# Reading an antibody interface on a PhiH1 repressor homolog

An aspartate stands in a loop near the target's C-terminus, with glutamates close by on either side and both chains of an antibody Fv gathered around it. The target is a homolog of the phage PhiH1 repressor protein, from Halobacterium salinarum. Every structure and binding outcome here is a computed prediction, and none comes from an experiment.

Target: MFPIDYHILEFYEDHDIQASPKIVAANIDYDRQYTGRRLKALAEAGLFKREGDGIYSLSDLGRGFLSGEVDPNELEE

Starting design: VH: EVQLVESGGGLVQPGGSLRLSCAASGYISSYSLIHWVRQAPGKGLEWVARVKLGDGETSYNQKFKGRFTLSVDNSKNTAYLQMNSLRAEDTAVYYCARGPMRWWGQGTLVTVSS VL: DIQMTQSPSSLSASVGDRVTITCRSSQSIIVAGLVDALHWYQQKPGKAPKLLIYTADRLRSGVPSRFSGSGSGTDFTLTISSLQPEDFATYFCSQLKSFPYTFGQGTKVEIK

Co-folded model of the target and the binder:
């Protein structure tokens, strides 16, 4: 986990939204391409859902991870 | 507010059985996990098992599988640890813990002695 | 099974000292290439353990900022920057990557 990953997770939780990496990056003040790579990695671990057309949303596992309710073992490899 | 209350500890003879209970309060989600962790007097911590409250999915430390069985009653938000064929080395304080062992109960003492 | 080895087993320190405790896993405990599945706990006599730090470096809400965690992969460190009287306790690390979950043997921090 890199610092940007927590900014991404917290942004989606705080705003309860679906958004593209472009929208997220602009709001958390990070590089768009880097934000996109991290969103992809987080989604592969099960923390985000892919909604199609480059749009992501926070998964139930992602909410559980932020709230401290899940074991790290629950993440997808 | 998350609270966990263990009960069911006591004195048993070798070969005996006990059922421990862990009553959980507070918000419960599909990912809510209950662990059992034990600590022998003056010793370290040993993970026993975990259960997912939503569906009853269990994972065991293989050291205890066959003797210890973990179950849930979702209507009471309670996990149970059935301990059979108890041995002196099972003497310990048994804690339940919620999440990734984030919230802990007070523990319940199990003493296995003749 | 993944073994967790703590060092030192015990130490004596004075109030105000910087204390460093290490934890080493017998294999990497990174999950999904993202998260070090390493937690730190404090335990006082007669009490349940208390989570201090989760995922190697994340401080639990309500834990004083003098506690910090670092490390990745197999080598991890808990640091108490300025030891306080309430910090004399036994500290454990744990891995939550692979079953069975395992704990370090503990590090007892005593008053000098």
């Amino acid at each position: 986990m890199f610092p940007i990953d927590y900014h991404i997770l917290e942004f989606y939780e705080d705003h309860d939204i679906q958004a593209s990496p472009k929208i997220v990056a602009a709001n958390i003040d990070y590089d768009r391409q880097y934000t996109g790579r991290r969103l992809k990695a987080l989604a592969e671990a099960g923390l985000f859902k892919r909604e199609g057309d480059g749009i992501y949303s926070l998964s139930d596992l992602g909410r559980g991870f932020l709230s401290g309710e899940v074991d790290p073992n629950e993440l997808e490899e | 507010e998350v609270q966990l209350v263990e009960s069911g500890g006591g004195l048993v003879q070798p070969g005996g059985s006990l059922r421990l209970s862990c009553a959980a309060s507070g918000y419960i989600s599909s990912y809510s996990l209950i662990h059992w962790v034990r600590q022998a007097p003056g010793k370290g911590l040993e993970w026993v098992a975990r259960v997912k409250l939503g569906d009853g999915e269990t994972s065991y430390n293989q050291k205890f599988k066959g003797r210890f069985t973990l179950s849930v009653d979702n209507s009471k938000n309670t996990a149970y640890l059935q301990m059979n064929s108890l041995r002196a080395e099972d003497t310990a304080v048994y804690y339940c813990a919620r999440g990734p062992m984030r919230w802990w109960g007070q523990g319940t003492l199990v003493t296995v002695s003749s | 099974d993944i073994q967790m080895t703590q060092s030192p087993s015990s130490l004596s320190a004075s109030v105000g000292d910087r204390v460093t405790i290490t934890c080493r896993s017998s294999q990497s405990i990174i999950v999904a290439g993202l998260v070090d599945a390493l937690h730190w706990y404090q335990q006082k006599p007669g009490k349940a353990p208390k989570l201090l730090i989760y995922t190697a470096d994340r401080l639990r809400s309500g834990v004083p900022s003098r506690f910090s965690g670092s490390g990745s992969g197999t080598d991890f460190t808990l640091t108490i920057s300025s030891l306080q009287p309430e910090d004399f306790a036994t500290y454990f690390c744990s891995q939550l990557k692979s079953f069975p979950y395992t704990f370090g043997q503990g590090t007892k921090v005593e008053i000098k």

Numbering is sequential along each chain. Binder residues carry VH or VL, and all others belong to the target. Our aspartate, D71, starts with a salt bridge to VH R50 and hydrogen bonds to VH H35 and VL Y101. Each variant is made from the best design so far and compared with it.

## 1. VL F99Y

Problem: What is the expected effect of VL F99Y on binding?

Solution: It is expected to diminish binding. VL F99, in CDR-L3, only grazes N73, yet adding a hydroxyl leaves the complex without a reliable pose. So faint a contact does not explain the loss. We keep the starting design.

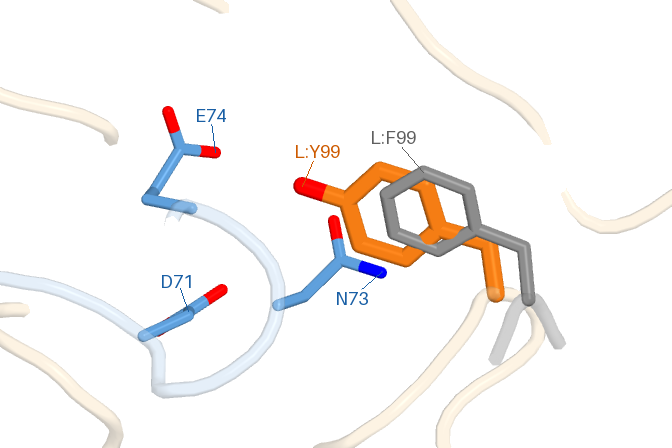
VL F99Y overlaid on the earlier pose near D71, N73 and E74, with the old side chain gray, the new one orange and target residues blue. Only one of the repeated predictions is pictured each time, with dashes for its possible hydrogen bonds; the text goes by what most predictions agree on, which may be fewer bonds.

## 2. VL A37L/R58P

Problem: Does VL A37L/R58P tend to improve binding or spoil it?

Solution: It is predicted to spoil it badly. VL A37 in CDR-L1 rests against P72, and VL R58 in CDR-L2 against Y6. The variant cannot be placed confidently. Leucine may crowd P72, or proline may distort CDR-L2, but we cannot separate the two. Neither is kept.

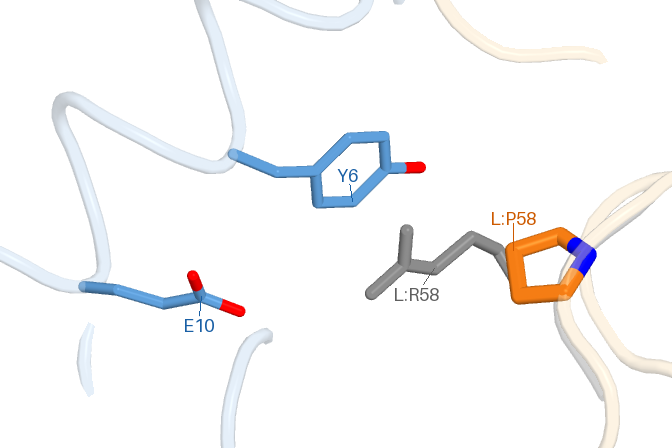
VL R58P overlaid on the earlier pose, with Y6 and E10.

## 3. VL G33K

Problem: Should we expect VL G33K to leave binding intact, or change it?

Solution: Predicted binding stays about the same. Neither glycine nor lysine makes a lasting target contact from this CDR-L1 position. Even on an acidic target, a positive charge presumably needs a partner within reach. Glycine stays.

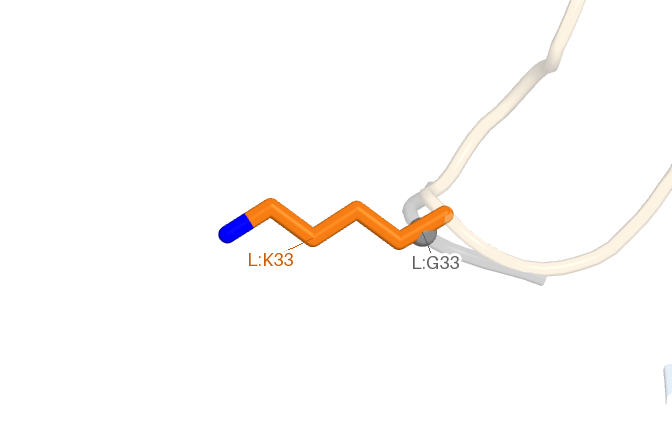
VL G33K, with no target residue near enough to draw.

## 4. VH G99E/VL L34P

Problem: How is VH G99E/VL L34P expected to affect binding?

Solution: It is expected to diminish binding sharply. VH G99, in CDR-H3, brushes G68, E69 and D71. VL L34, in CDR-L1, packs against M1 and L42 and forms a backbone-to-backbone hydrogen bond with M1. No trustworthy pose remains. Glutamate could repel the nearby acids, while proline lacks both leucine's reach and its backbone NH. Either could be responsible, and both are dropped.

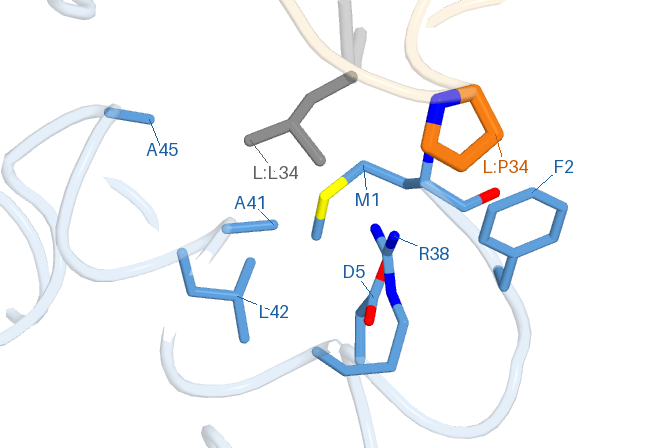
VL L34P overlaid on the earlier pose, with target residues including M1 and L42.

## 5. VH L33S

Problem: Is VH L33S likely to improve binding or spoil it?

Solution: It is predicted to improve it. The CDR-H1 leucine presses against D71, whereas serine hardly reaches it. Taking hydrophobic bulk away from a carboxylate may be what helps. The interface also shifts: VL R58 gains a salt bridge with E10, while VH R50 loses its bridge to D71, VL H39 its packing on P72, and VL L96 its backbone bond with N73. This becomes the best design so far.

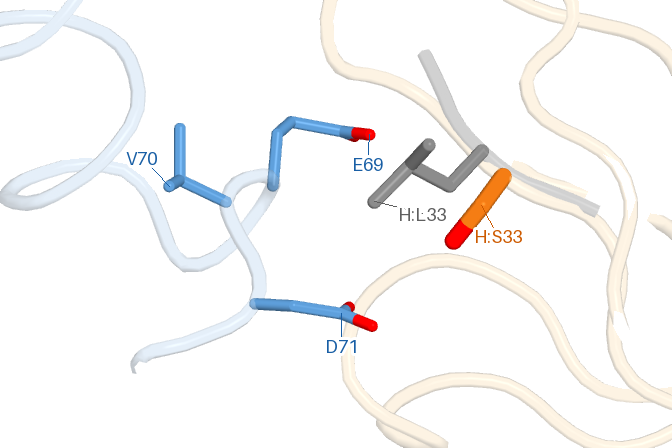
VH L33S beside E69, V70 and D71.

## 6. VL L34E

Problem: Will VL L34E leave binding intact, or change it?

Solution: The prediction changes, much for the worse. With leucine's contacts to M1 and L42 at stake, this single replacement leaves no dependable pose. We can infer that a charged carboxylate suits those hydrophobic neighbors poorly. Leucine stays.

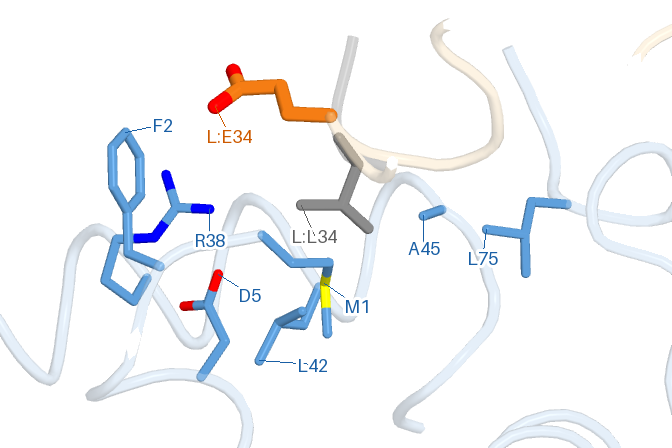
VL L34E overlaid on the earlier pose, with target residues including M1, D5 and L42.

## 7. VL F99Y

Problem: With VH S33 now present, what effect should we expect from VL F99Y?

Solution: Essentially no effect on binding is expected. Both rings merely skim N73. The same replacement fared worse earlier, so its cost may depend on the background, though the contacts do not say why. Phenylalanine stays.

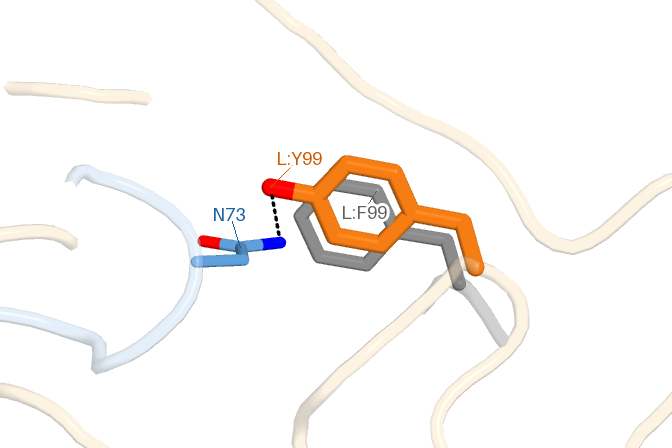
VL F99Y next to N73.

## 8. VH Y27F/VL L34T

Problem: Does VH Y27F/VL L34T tend to help binding or harm it?

Solution: It is predicted to harm it greatly, and the pose becomes uncertain. VH Y27, in CDR-H1, has only a glancing contact with E69. Suspicion therefore falls on threonine, shorter and more polar than the leucine that meets M1 and L42, although the pairing prevents proof. Both are discarded.

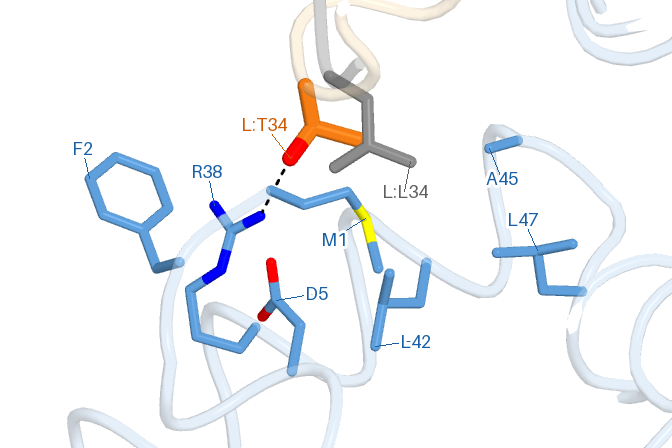
VL L34T with target residues including M1, L42 and L47.

## 9. VH R50K/P100D

Problem: Should VH R50K/P100D leave binding as it is, or change it?

Solution: The predicted change is for the better. In CDR-H2, VH R50 by now scarcely reaches E74, but lysine forms salt bridges with both D71 and E74. In CDR-H3, proline lies along G68 through D71. Aspartate keeps the packing on G68 and D71 and adds a backbone-to-backbone bond with G68, plausibly because it has the NH that proline lacks.

Elsewhere, VH S32 packs on E69 and bonds to its backbone, VL T55 meets F65, and VH Y31 leaves L61. The credit belongs to the pair, and both are carried forward.

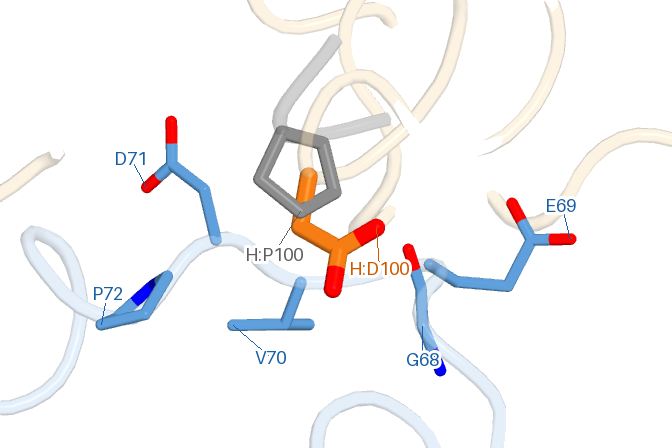
VH P100D beside the target stretch from G68 to P72.

## 10. VH K52Y

Problem: What should we expect VH K52Y to do to binding?

Solution: It is expected to weaken binding severely. This CDR-H2 lysine lies against E74 and forms a salt bridge with it. With tyrosine, no convincing pose emerges, probably because a bulky neutral ring cannot replace that charge pairing. Lysine stays.

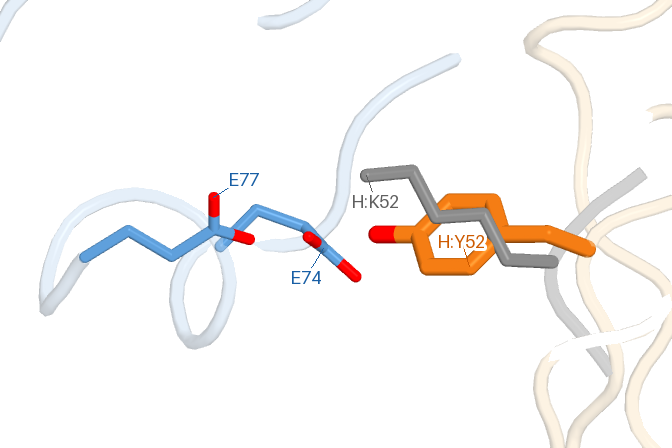
VH K52Y overlaid on the earlier pose, with E74 and E77.

## 11. VL L34P/V35I

Problem: Does VL L34P/V35I tend to improve binding or spoil it?

Solution: It is predicted to spoil it badly, leaving no reliable pose. VL V35 packs against M1 and F65, and isoleucine could crowd them. Proline again seems the likelier cause, since it may disrupt the backbone bond with M1, but it has not been tried alone. Neither is kept.

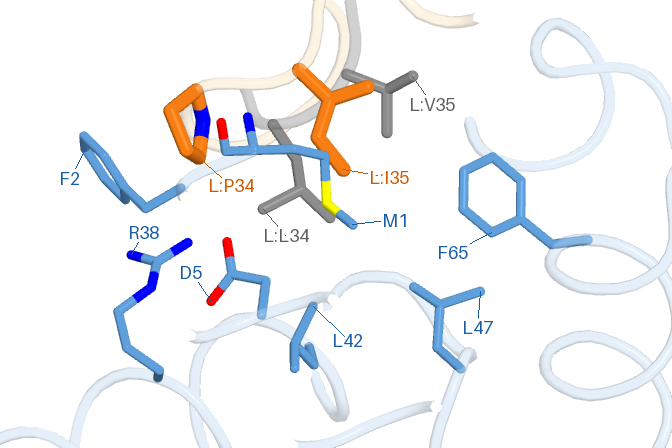
VL L34P/V35I overlaid on the earlier pose, with target residues including M1, L42 and F65.

## 12. VL A32S/F99V

Problem: Should we expect VL A32S/F99V to preserve binding, or change it?

Solution: Predicted binding becomes far worse. At this stage VL A32, in CDR-L1, touches L75 and bonds to E76 through its backbone, while VL F99 packs on N73. The variant has no secure placement. Serine adds polarity beside a leucine and valine removes a broad ring, so either might hurt. We drop both.

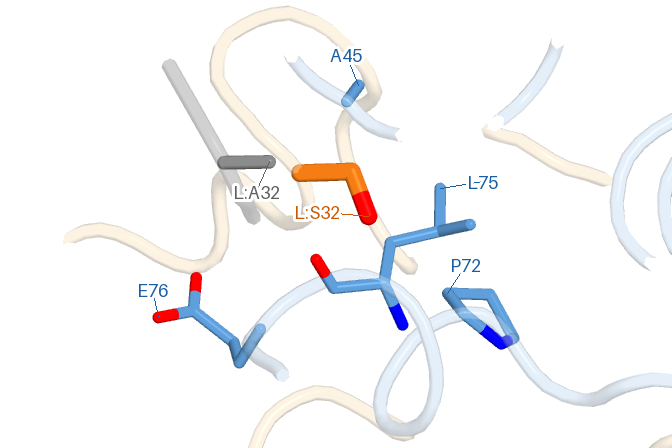
VL A32S overlaid on the earlier pose, with A45, P72, L75 and E76.

## 13. VH S32T/R102I

Problem: What is the expected effect of VH S32T/R102I?

Solution: Binding is expected to fall steeply, with no credible pose. VH S32, in CDR-H1, hydrogen-bonds to both the side chain and backbone of E69. VH R102, in CDR-H3, bonds to the S67 backbone and covers G68. Threonine's methyl may disturb the first arrangement, and isoleucine's side chain offers no hydrogen bond for the second. Their shares are unknown, and neither is kept.

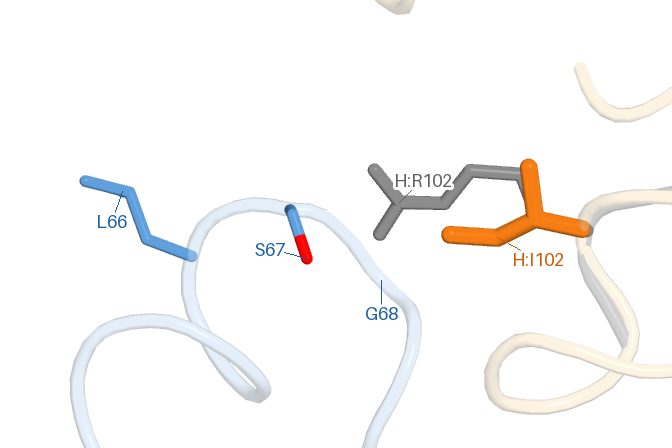
VH R102I overlaid on the earlier pose, with L66, S67 and G68.

## 14. VH Y31I/VL L34I

Problem: Is VH Y31I/VL L34I likely to improve binding or spoil it?

Solution: In the prediction it seems to do neither. In CDR-H1, isoleucine keeps tyrosine's contact with V70 but loses D60. VL I34 retains the backbone bond with M1 and the packing on M1 and L42, and adds A41, while VL A32 reaches A45. A leucine-sized hydrophobe appears acceptable here, though the two effects could offset each other. The best design so far stands.

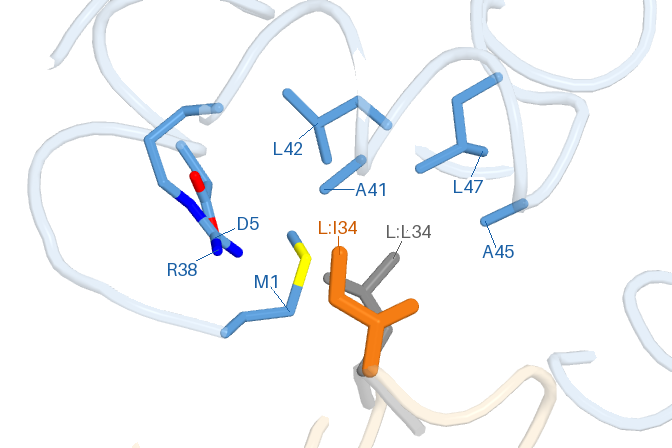
VL L34I with target residues including M1, A41 and L42.

## 15. VH I28L/D100S

Problem: Will VH I28L/D100S leave binding intact, or change it?

Solution: The predicted change is for the worse. VH I28, in CDR-H1, grazes E69, and leucine makes no steady contact. VH S100 keeps the backbone bond with G68 and adds another hydrogen bond there, but gives up aspartate's packing on G68 and D71.

Although VH Y31 regains L61, VH S32 loses its bond to the E69 backbone, VH K52 its packing on E74, and VL F99 its packing on N73. The extra bond apparently cannot make up for this loosening. Both replacements are dropped.

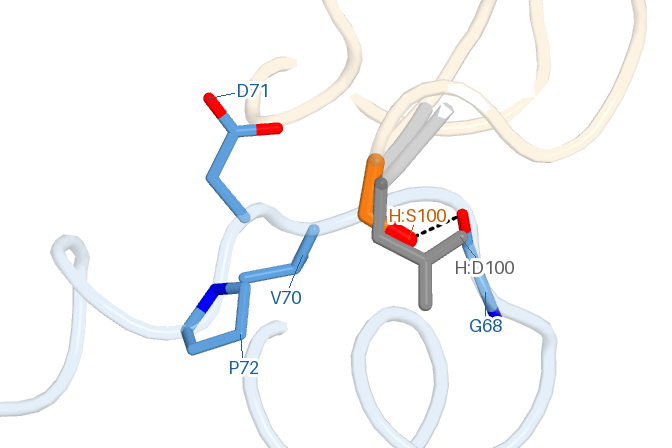
VH D100S with G68, V70, D71 and P72.

## 16. VL V31N/R58V

Problem: How is VL V31N/R58V expected to affect binding?

Solution: It is expected to diminish binding greatly. VL V31, in CDR-L1, sits against P72, L75 and E76, and VL R58 packs on Y6 and pairs with E10. The variant finds no settled pose. Polar asparagine may suit the first patch poorly, and valine cannot form the salt bridge. Either could explain the result, and we keep neither.

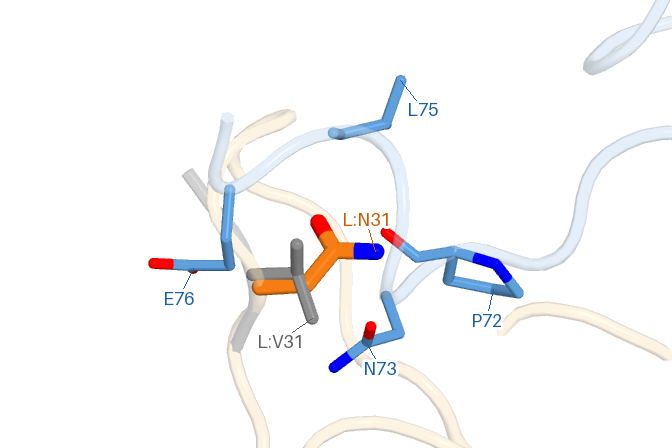
VL V31N overlaid on the earlier pose, with P72, N73, L75 and E76.

## 17. VH M101P/VL Y54W

Problem: Does VH M101P/VL Y54W tend to improve binding or spoil it?

Solution: It is predicted to improve it. VH position 101, in CDR-H3, has no steady target contact before or after. In the framework, VL Y54 has none either, but the larger tryptophan reaches F65 and L66. VH Y31 also gains a hydrogen bond to D60, and VL H39 returns to P72. The new hydrophobic packing is an attractive explanation, although proline may help by stiffening its loop. Both are kept.

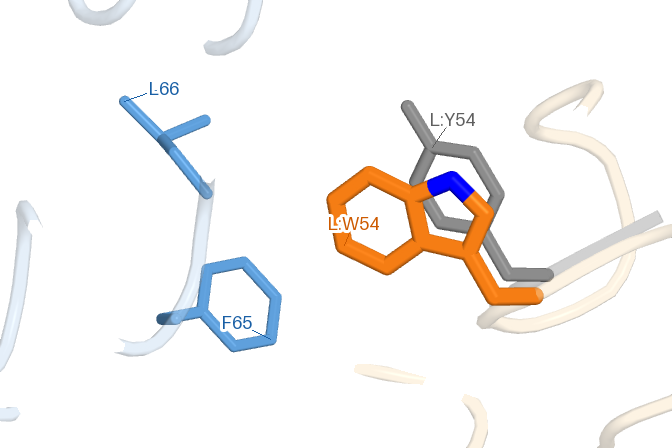
VL Y54W beside F65 and L66.

## What does this target want from a binder?

The best design overall carries VH L33S/R50K/P100D/M101P and VL Y54W. It is predicted to bind far better than the start, with a confidently modelled interface.

Final design: VH: EVQLVESGGGLVQPGGSLRLSCAASGYISSYSSIHWVRQAPGKGLEWVAKVKLGDGETSYNQKFKGRFTLSVDNSKNTAYLQMNSLRAEDTAVYYCARGDPRWWGQGTLVTVSS VL: DIQMTQSPSSLSASVGDRVTITCRSSQSIIVAGLVDALHWYQQKPGKAPKLLIWTADRLRSGVPSRFSGSGSGTDFTLTISSLQPEDFATYFCSQLKSFPYTFGQGTKVEIK

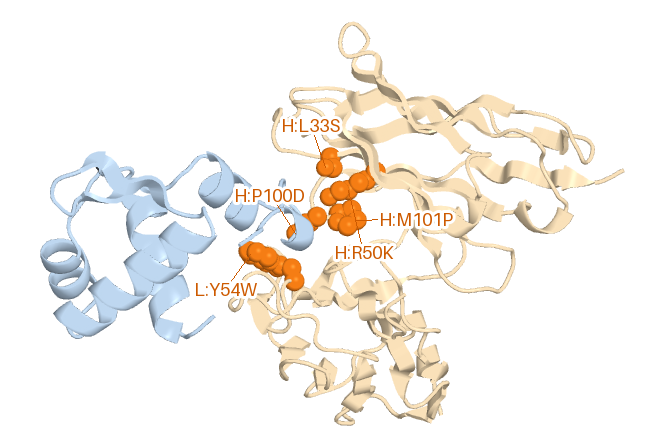
The final complex, with the target pale blue, the binder pale orange and side chains that differ from the start as orange spheres.

Along the acidic stretch, the predictions favor positive and polar partners: VH K50 for D71 and E74, VH K52 for E74, VH R98 and VH S32 for E69, and VL Y101 for D71. They prefer serine to leucine at VH 33, and the favored design has VH D100 bonded to the G68 backbone.

On the hydrophobic surface, they favor leucine or isoleucine at VL 34 against M1 and L42, with the backbone bond to M1 intact. Small nonpolar residues at VL 31 and VL 37 meet P72, VL W54 covers F65 and L66, and VL R58 spans Y6 and E10.

The clearest things to avoid, according to the predictions, are glutamate at VL 34 and tyrosine in place of VH K52. Proline or threonine at VL 34, and the loss of VL R58 or VH R102, also look risky, though each is tested only alongside another replacement.